# Reshaping a nanobody against UPF0434 protein GX446_02345, one trial at a time

The target is UPF0434 protein GX446_02345, a bacterial protein, and the binder is a nanobody; residues are numbered sequentially along each chain.

Target sequence: MIDTKLLEILACPACDSRPPVTLDGDTLACAECGRRYPIRDGIPIMLVDEAILPDQGGHETSGSSGT

Starting nanobody, our first template: QVQLVESGGGLVQAGGSLRLSCAASGRTSSILATGWFRQAPGKERDIVAAINAYTGWTYYADSVKGRFTISRDNAKNTVYLQMNSLKPEDTAVYYCNALRIDLRSRELTDSWGQGTQVTVSS

A model of the two together, with the target as the first chain:
């Protein structure tokens, strides 16, 4: 069984609070910022530039852009 | 697969120092973090220190803070535990553990070394 403290050392590189990431499919996901870090060929890509950003809340009706 | 080999254990006087090494081989790029654990006779195995393979962030158990230092040499795929100001209560078998991703199952898994004995005499 994997030790809890060892799991907690896997922290989101984009967050100052260093929240732990969790394995979610082919990614390591941060519940705080919503970023997902891809795993390629078994190598976790824990780089902010390579993170998959969370869906922006694009269906809010505050779309008062000049259309 | 990852294989881990610990070295650097032995007998040392109280107040002395040892440096343990955990050399990794195989698919070492899959390693996310490495931890040092110890188990004294009749006790449970407890974490001592851990280091993140990508960020370099570290963790130390309260009982070793200020005395032990974990570090990683990425070029050598080796993690070190520098143990200073050793006490008889530090006597244990020390194991390294590598947290990694198993490519086939896509799950987190770990690999253990065989352990190295550290004995601190008064």
């Amino acid at each position: 069984m994997i030790d809890t403290k060892l799991l907690e050392i896997l922290a989101c590189p984009a967050c100052d609070s260093r929240p732990p990431v969790t394995l979610d499919g082919d990614t390591l996901a941060c519940a705080e910022c919503g970023r997902r870090y891809p795993i390629r060929d078994g190598i976790p890509i824990m780089l902010v530039d390579e993170a998959i950003l969370p869906d922006q809340g694009g269906h809010e009706t505050s779309g008062s852009s000049g259309t | 697969q990852v294989q881990l080999v610990e070295s650097g254990g032995g007998l040392v006087q109280a107040g002395g120092s040892l440096r343990l090494s955990c050399a990794a081989s195989g698919r070492t790029s899959s390693i996310l973090a490495t931890g040092w654990f110890r188990q004294a006779p009749g006790k449970e195995r407890d974490i001592v220190a851990a280091i993140n393979a990508y960020t370099g962030w570290t963790y130390y158990a309260d009982s070793v803070k200020g005395r032990f230092t974990i570090s990683r040499d990425n070029a050598k795929n080796t993690v070190y535990l520098q143990m200073n100001s050793l006490k008889p209560e530090d006597t244990a078998v020390y194991y390294c553990n590598a947290l990694r991703i198993d490519l086939r199952s896509r799950e987190l898994t770990d690999s253990w070394g065989q352990g190295t004995q550290v004995t601190v005499s008064s």

Every structure and every outcome here is computed: the verdicts come from predicted interface scores, not from affinities measured at the bench.

Trial 1. We begin with two substitutions, Trp57Arg in CDR2 and Leu108Ile in CDR3. The pair scores level with the template, so the template stays as it is. In the template, binder Trp57 lies against target Ala11 and Arg18. Arg57 gives up Ala11, reaches Ile9, and stays beside Arg18. Ile108 keeps the contact that Leu108 has with target Leu23. Elsewhere, binder Phe37, Ile47 and Asn97 all pick up target Leu6. My inference is that these gains offset the cost of placing one positive charge near another.

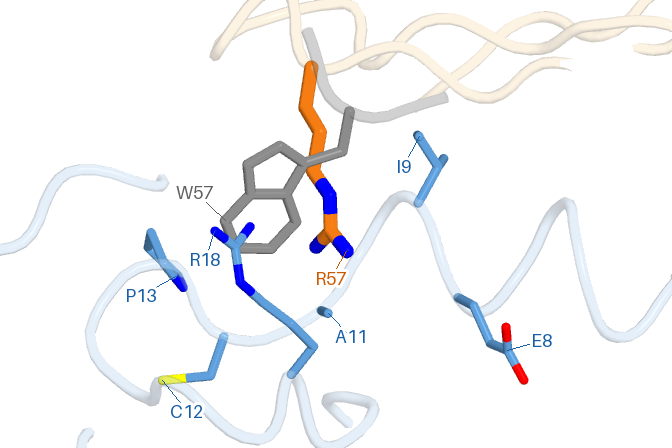
Trp57Arg in close-up, with the old side chain gray, the new one orange and target residues, including Ile9, Ala11 and Arg18, in blue. In every panel, a dashed line is a polar contact in that particular model; the discussion ignores those that don't recur across predictions.

Trial 2. Three substitutions come together: Ser29Phe in CDR1, with Arg106His and Leu108Met in CDR3. Again the score is about equal to the template's, and nothing is carried forward. Phe29 rests on target Ile43, just as Ser29 does. Met108 keeps Leu23 and adds Leu10. The striking change is at 106, where Arg106 forms a salt bridge with target Asp26 and His106 has only light contact with Leu23, Gly25 and Asp26. Losing that salt bridge carries no visible net penalty, perhaps because the extra hydrophobic contact from Met108 compensates.

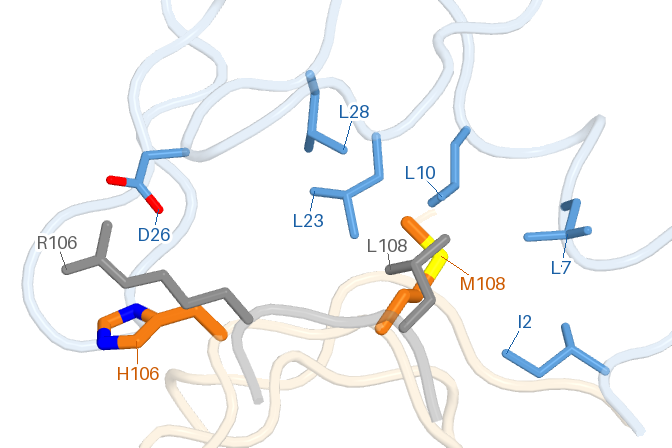
Leu108Met and Arg106His in close-up, with target residues Leu10, Leu23 and Asp26 among those drawn.

Trial 3. Now Thr34Ile in CDR1 joins Leu103His and Leu108Asp in CDR3. This triple scores below the template and is expected to reduce affinity, so the template stands. Before the change, binder Thr34 lightly meets target Leu6, Leu103 covers Asp41 and Gly42, and Leu108 sits on Leu23. Afterwards the model cannot place the binder reliably, so there are no new contacts to read. A likely contributor is Leu108Asp, which sets a negative charge where a greasy side chain had met a greasy leucine, but the trial doesn't separate the three.

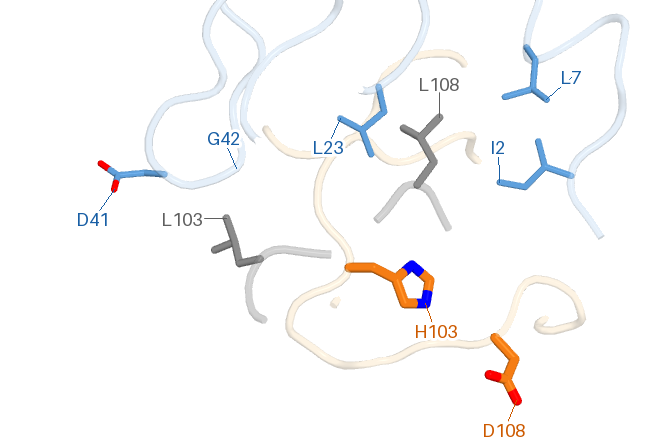
Leu103His and Leu108Asp, with the variant laid onto the earlier design's pose, near target residues Leu23, Asp41 and Gly42.

Trial 4. The substitutions are Tyr54Arg in CDR2 and Asp110Phe in CDR3. Together they score below the template, a predicted loss of affinity, and neither is kept. In the template, binder Tyr54 lies on target Pro44, while Asp110 touches Ile2. With both changed, the binding pose becomes uncertain. Exchanging an aromatic ring for a charged chain beside a proline may be part of the problem. Phe110 is harder to explain, since a hydrophobic residue facing Ile2 looks reasonable on paper.

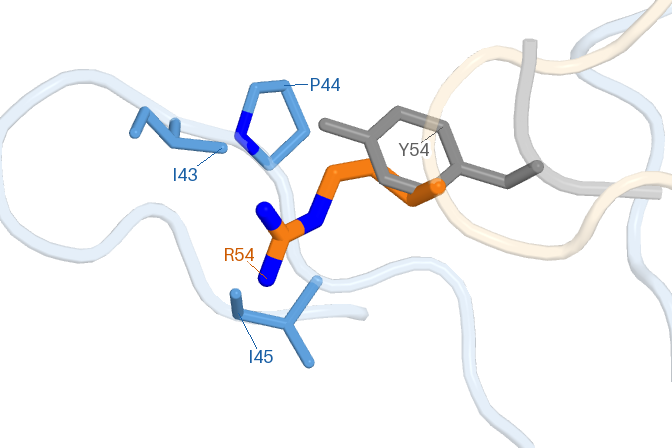
Tyr54Arg in close-up, with target residues Ile43, Pro44 and Ile45.

Trial 5. Two CDR2 substitutions this time, Asn52Thr and Tyr54Leu. The pair scores below the template and is expected to reduce affinity; the template is unchanged. Binder Asn52 uses its side chain to hydrogen-bond with the backbone of target Ile9, and Tyr54 again covers Pro44. The variant has no dependable pose. Threonine is shorter than asparagine and lacks its amide group, so I infer that the bond to Ile9 is hard to replace, although Tyr54Leu could share the blame.

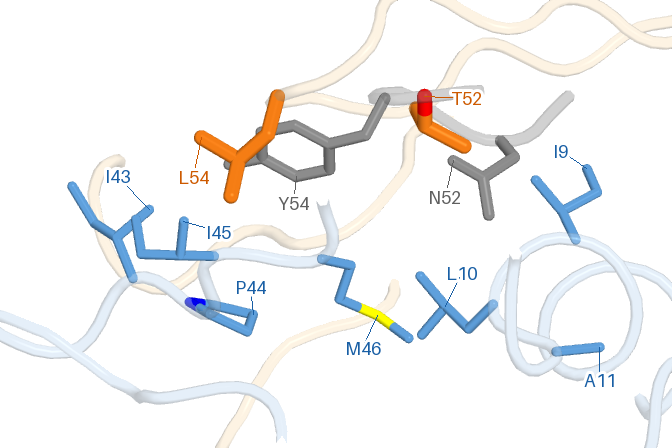
Tyr54Leu and Asn52Thr in close-up, with target residues Ile9, Pro44 and their neighbors.

Trial 6. Here we have Thr34Asn in CDR1, plus Arg106Gly and Leu108Ile in CDR3. This combination scores far above the template and is expected to enhance affinity strongly, so all three substitutions are carried forward. The binder settles into a shifted pose. The salt bridge from Arg106 to target Asp26 is gone, and Gly106 instead makes a backbone-to-backbone hydrogen bond with Met46. Ile108 leaves Leu23, makes the same kind of bond with Pro44, and rests on Pro44 and Met46. Asn34 still only brushes Leu6. Binder Phe37 and Ile47 gain Leu6, and Trp57 trades Ala11 for Pro19, while Leu32 and Tyr54 both let go of Pro44. My reading is that glycine, with no side chain to accommodate, lets CDR3 come close to this strand of target backbone. Since Leu108Ile is neutral in trial 1, alongside Trp57Arg, it's unlikely to explain the jump alone.

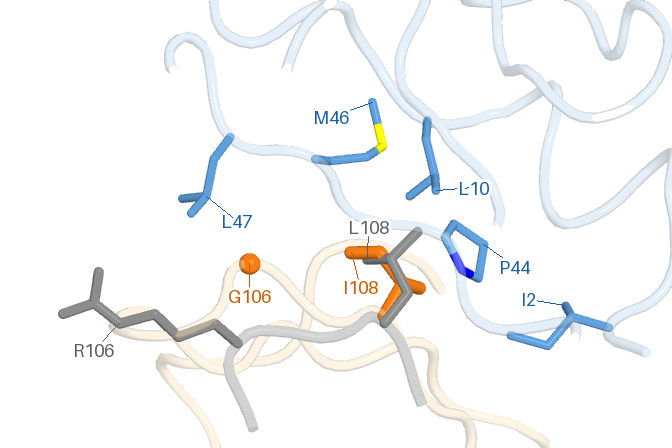
Leu108Ile and Arg106Gly, with the old binder laid onto the new pose, near target residues Pro44, Met46 and Leu47.

Trial 7. On the new template we try Leu32Phe and Gly35Pro in CDR1 with Tyr59Met in CDR2. The triple scores far below the template, a large predicted loss, and is dropped. In the template, binder Leu32 sits against target Leu10, Gly35 lies lightly near Leu6, and Tyr59 covers Lys5. None of these contacts can be followed into the variant, whose pose is unreliable. Two of the three replacements are bulkier than the residues they replace, so crowding is a fair guess, but no single change can be blamed.

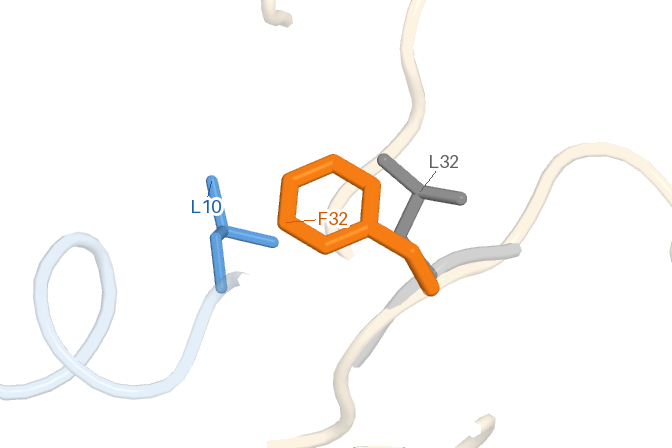
Leu32Phe, with the variant laid onto the earlier design's pose, beside target residue Leu10.

Trial 8. The substitutions are Tyr54His in CDR2 and Asp110Glu in CDR3. They score above the template and are expected to enhance affinity, so both are carried forward. Since the pose shift, residue 54 has had no lasting contact with the target, and His54 makes none either. At 110 there is something to see: Asp110 only grazes target Ile2, whereas Glu110 lies firmly against it. Glutamate keeps the negative charge and has a longer chain, which probably accounts for the better reach. Binder Leu99 loses Leu7 in the process. The contacts point toward Glu110, but they don't rule out a contribution from His54.

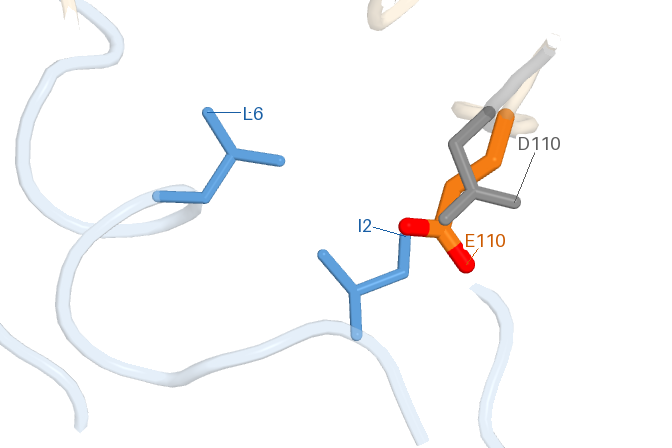
Asp110Glu in close-up, with target residues Ile2 and Leu6.

Trial 9. Next come neighbors in CDR3, Gly106Leu and Glu107Met. The double substitution scores far below the template, with a strong predicted drop in affinity, and the template holds. The pose shifts again. Leu106 loses the backbone bond to target Met46 and hovers near Leu23, Gly25 and Asp26. Met107 gives up Ile43 and Ile45 for a faint touch on Leu23. Ile108 loses both its backbone bond and its packing at Pro44, and Trp57 loses Pro20. Ser29 gains Ile43, and Leu32 and His54 regain Pro44, but that doesn't make up the difference. A side chain at 106 may simply be too large for the close approach glycine allows.

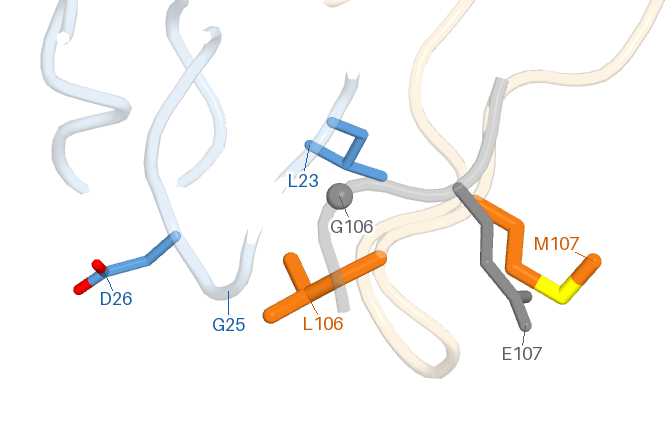
Gly106Leu and Glu107Met, with the old binder laid onto the new pose, near target residues Leu23, Gly25 and Asp26.

Trial 10. Three substitutions: Gly35Met in CDR1, Asn97Leu and Glu110Phe in CDR3. The result scores far below the template and is expected to reduce affinity sharply, so none is retained. In the template, binder Gly35 and Asn97 both sit lightly by target Leu6, and Glu110 lies on Ile2. The variant yields no trustworthy pose. Methionine is much larger than glycine, and crowding near Leu6 is a plausible cause, though the other two changes may matter as much.

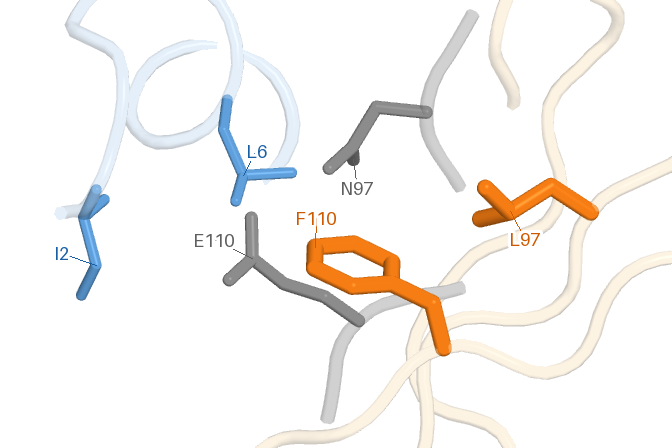
Glu110Phe and Asn97Leu in close-up, with target residues Ile2 and Leu6.

Trial 11. We turn to adjacent CDR2 positions with Ala50Val and Ile51Phe. This pair scores far below the template, another large predicted loss, and the template remains. Binder Ala50 rests on target Ile9, and Ile51 just reaches the same residue. Both replacements are hydrophobic, so greasiness isn't what is lost. Both are also larger, and the likeliest reading is that there is little spare room here. The model finds no settled pose for the variant.

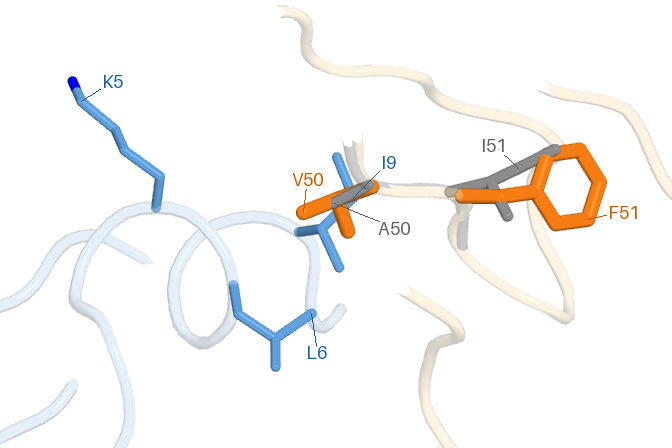
Ala50Val and Ile51Phe, with the variant laid onto the earlier design's pose, near target residues Lys5, Leu6 and Ile9.

Trial 12. These three are subtle: Ala33Ser in CDR1, Ile108Val and Glu110Asp in CDR3. Even so, the set scores far below the template, is expected to reduce affinity, and is not adopted. Val108 keeps everything Ile108 has, namely the backbone bond to target Pro44 and the contacts with Pro44 and Met46. Ser33 stays lightly placed near Ile9 and Leu10 and adds a light touch on Leu6. Binder Ile101 even gains Met46. The visible loss is at 110, where the shorter aspartate retreats to a weak contact with Ile2. That fits trial 8, but it seems a small change for so large a fall, and the contacts don't fully explain it.

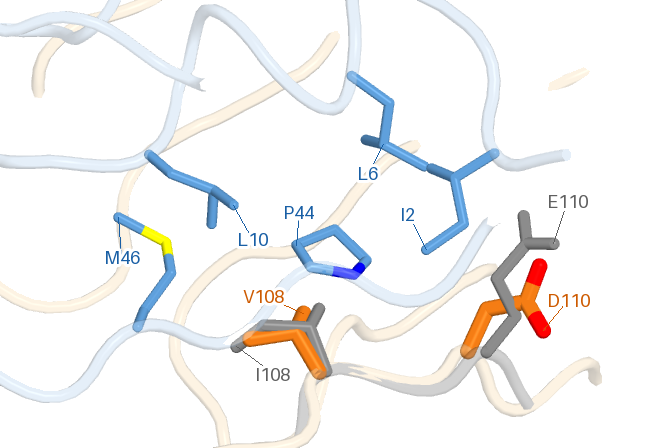
Ile108Val and Glu110Asp in close-up, with target residues Ile2, Pro44 and Met46 among those drawn.

Trial 13. Trp57Arg returns, now paired with Thr109Tyr in CDR3. The pair scores above the template and is expected to enhance affinity, so both substitutions are carried forward. Binder Trp57 lies on target Pro20; Arg57 keeps Pro20 and adds Ile9. Thr109 has no lasting partner, while Tyr109 covers Ile43. Tyrosine's larger aromatic side chain plausibly supplies that new hydrophobic contact. Either change, or both, could carry the gain.

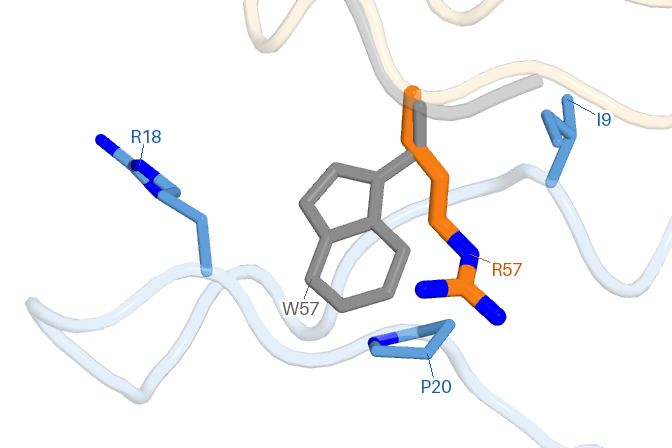
Trp57Arg in close-up, with target residues Ile9, Arg18 and Pro20.

Trial 14. Arg57Trp restores the original CDR2 residue, alongside Gly106Tyr and Ile108Leu in CDR3. The combination scores far below the template, a marked predicted loss of affinity, and the template is kept. At stake are the contacts of binder Arg57 with target Ile9 and Pro20, the backbone bond from Gly106 to Met46, and Ile108's hold on Pro44 and Met46. No reliable pose shows what replaces them. The bulk of Tyr106 where glycine sat is the simplest suspect, but it isn't isolated.

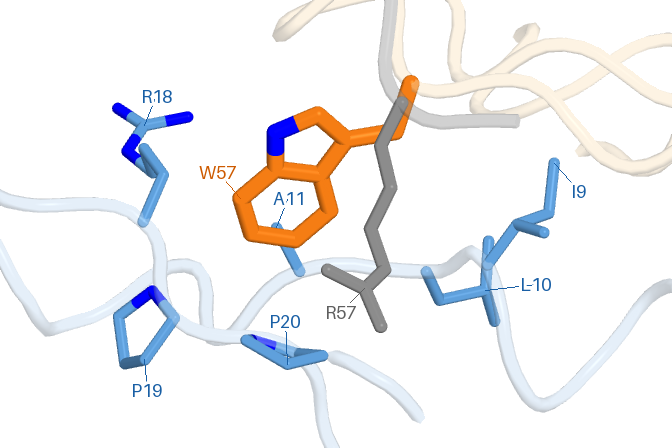
Arg57Trp in close-up, with target residues Ile9, Arg18 and Pro20 among those drawn.

Trial 15. The set is Ala33Ile in CDR1, Tyr59Phe in CDR2 and Gly106Arg in CDR3. It scores far below the template and is expected to reduce affinity, leaving the template untouched. Binder Ala33 lies lightly by target Ile9 and Leu10, Tyr59 covers Lys5, and Gly106 holds the backbone of Met46. With all three altered, the pose can't be trusted. Arg106 is the residue we started with, and its long side chain may no longer fit the shifted pose.

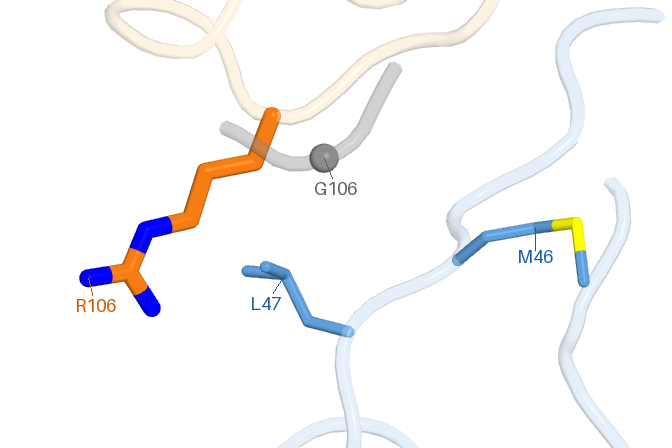
Gly106Arg, with the variant laid onto the earlier design's pose, near target residues Met46 and Leu47.

Trial 16. Two substitutions, Ile51Trp in CDR2 and Ile101Pro in CDR3. They score below the template, an expected reduction in affinity, and are set aside. Trp51 stays as lightly placed beside target Ile9 as Ile51 is, so its extra size buys no contact. Pro101 loses the slight touch that Ile101 has on Met46. These are small differences, and they explain the result only in part.

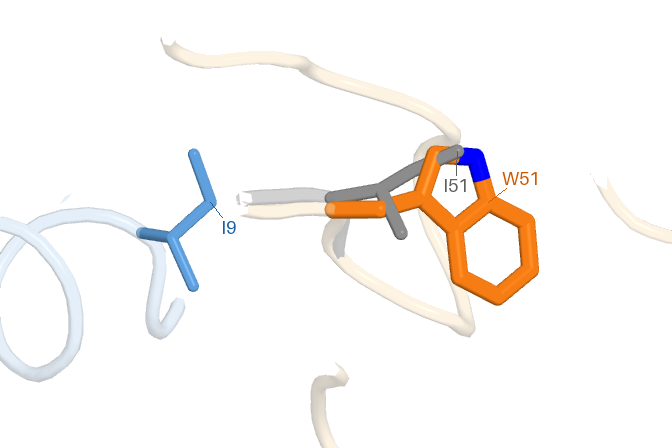
Ile51Trp in close-up, with target residue Ile9.

Trial 17. Tyr59Phe appears again, this time with Gly106Phe. The pair scores below the template and is expected to reduce affinity, so neither is kept. Yet the contacts look healthy. Phe59 still covers target Lys5, and Phe106 keeps the backbone bond to Met46 while adding Leu47. Nothing in this list accounts for the drop; a strain or misfit that contacts don't reveal is possible.

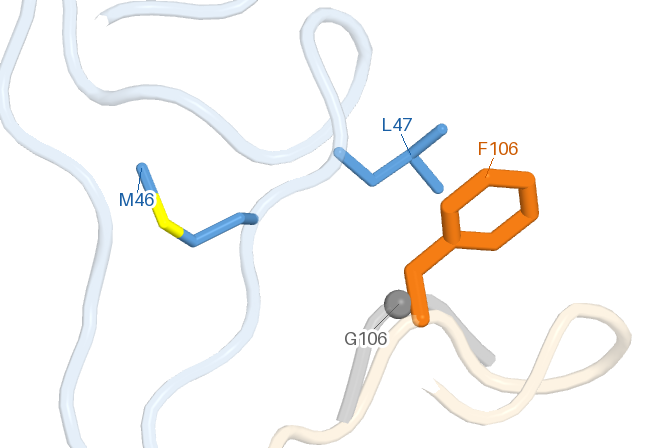
Gly106Phe in close-up, with target residues Met46 and Leu47.

Trial 18. Finally, Asn34His in CDR1 and Tyr109Asn in CDR3. The score is about the same as the template's, and the template stays. His34 touches target Leu6 as lightly as Asn34 does. Asn109 keeps only a faint contact with Ile43, where Tyr109 rests on it fully. Asparagine is smaller and not aromatic, which fits the weaker contact, yet the score hardly responds. Tyr109 may therefore matter less than its contact suggests, unless His34 is compensating.

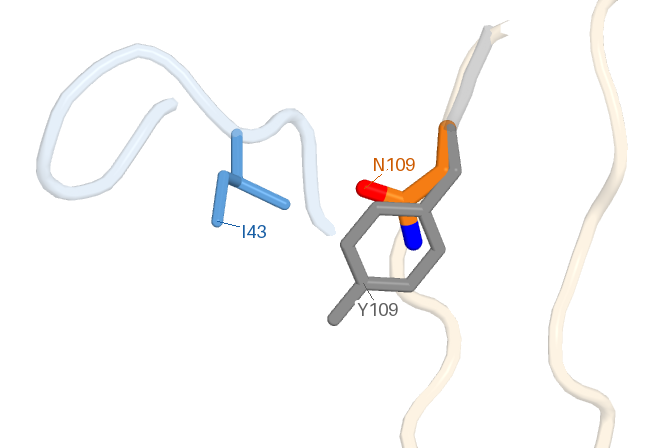
Tyr109Asn in close-up, with target residue Ile43.

The overall best is thus the template from trial 13, predicted to be far better than the starting nanobody. It carries Thr34Asn, Tyr54His, Trp57Arg, Arg106Gly, Leu108Ile, Thr109Tyr and Asp110Glu.

Final nanobody: QVQLVESGGGLVQAGGSLRLSCAASGRTSSILANGWFRQAPGKERDIVAAINAHTGRTYYADSVKGRFTISRDNAKNTVYLQMNSLKPEDTAVYYCNALRIDLRSGEIYESWGQGTQVTVSS

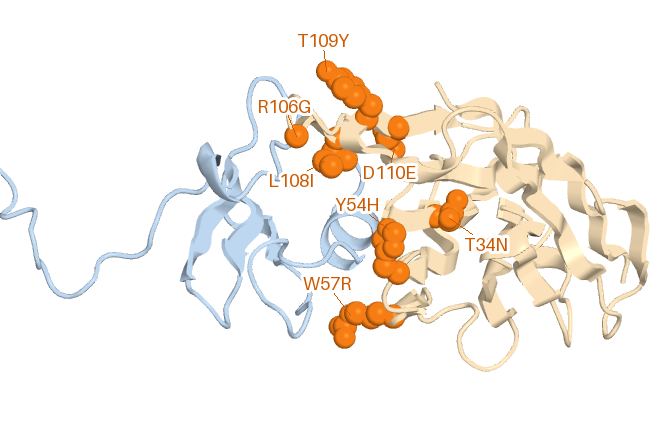
The whole final complex, with the target pale blue, the binder pale orange and the side chains that differ from the start shown as orange spheres.

What, then, does this target want from a binder? The predictions favor a CDR3 that runs close to target residues 43 to 46. Position 106 favors glycine: in the shifted pose, leucine, tyrosine, arginine and phenylalanine all come with lower scores, though always alongside other changes. Position 108 favors a medium-sized hydrophobic residue, with isoleucine in the best design and aspartate a poor prospect. At 110, glutamate looks best suited to reach Ile2, while phenylalanine appears only in losing combinations. Tyr109 covers Ile43 but seems replaceable.

Around the target helix, the predictions favor keeping Asn52 for its bond to the backbone of Ile9, and small residues at 33, 35 and 50, where every replacement tried accompanies a lower score. Tyr59 is best left over Lys5. Arg57 suits the final pose through Ile9 and Pro20, although its benefit is never isolated. Phe37, Ile47 and Leu99 supply hydrophobic cover around Leu6, but they are never varied, so their importance is inferred from contacts alone.

What to avoid, on this evidence, is bulk where the binder sits close, charge against the greasy patches, and trust in contact counts alone: trial 17 keeps its contacts and still loses ground.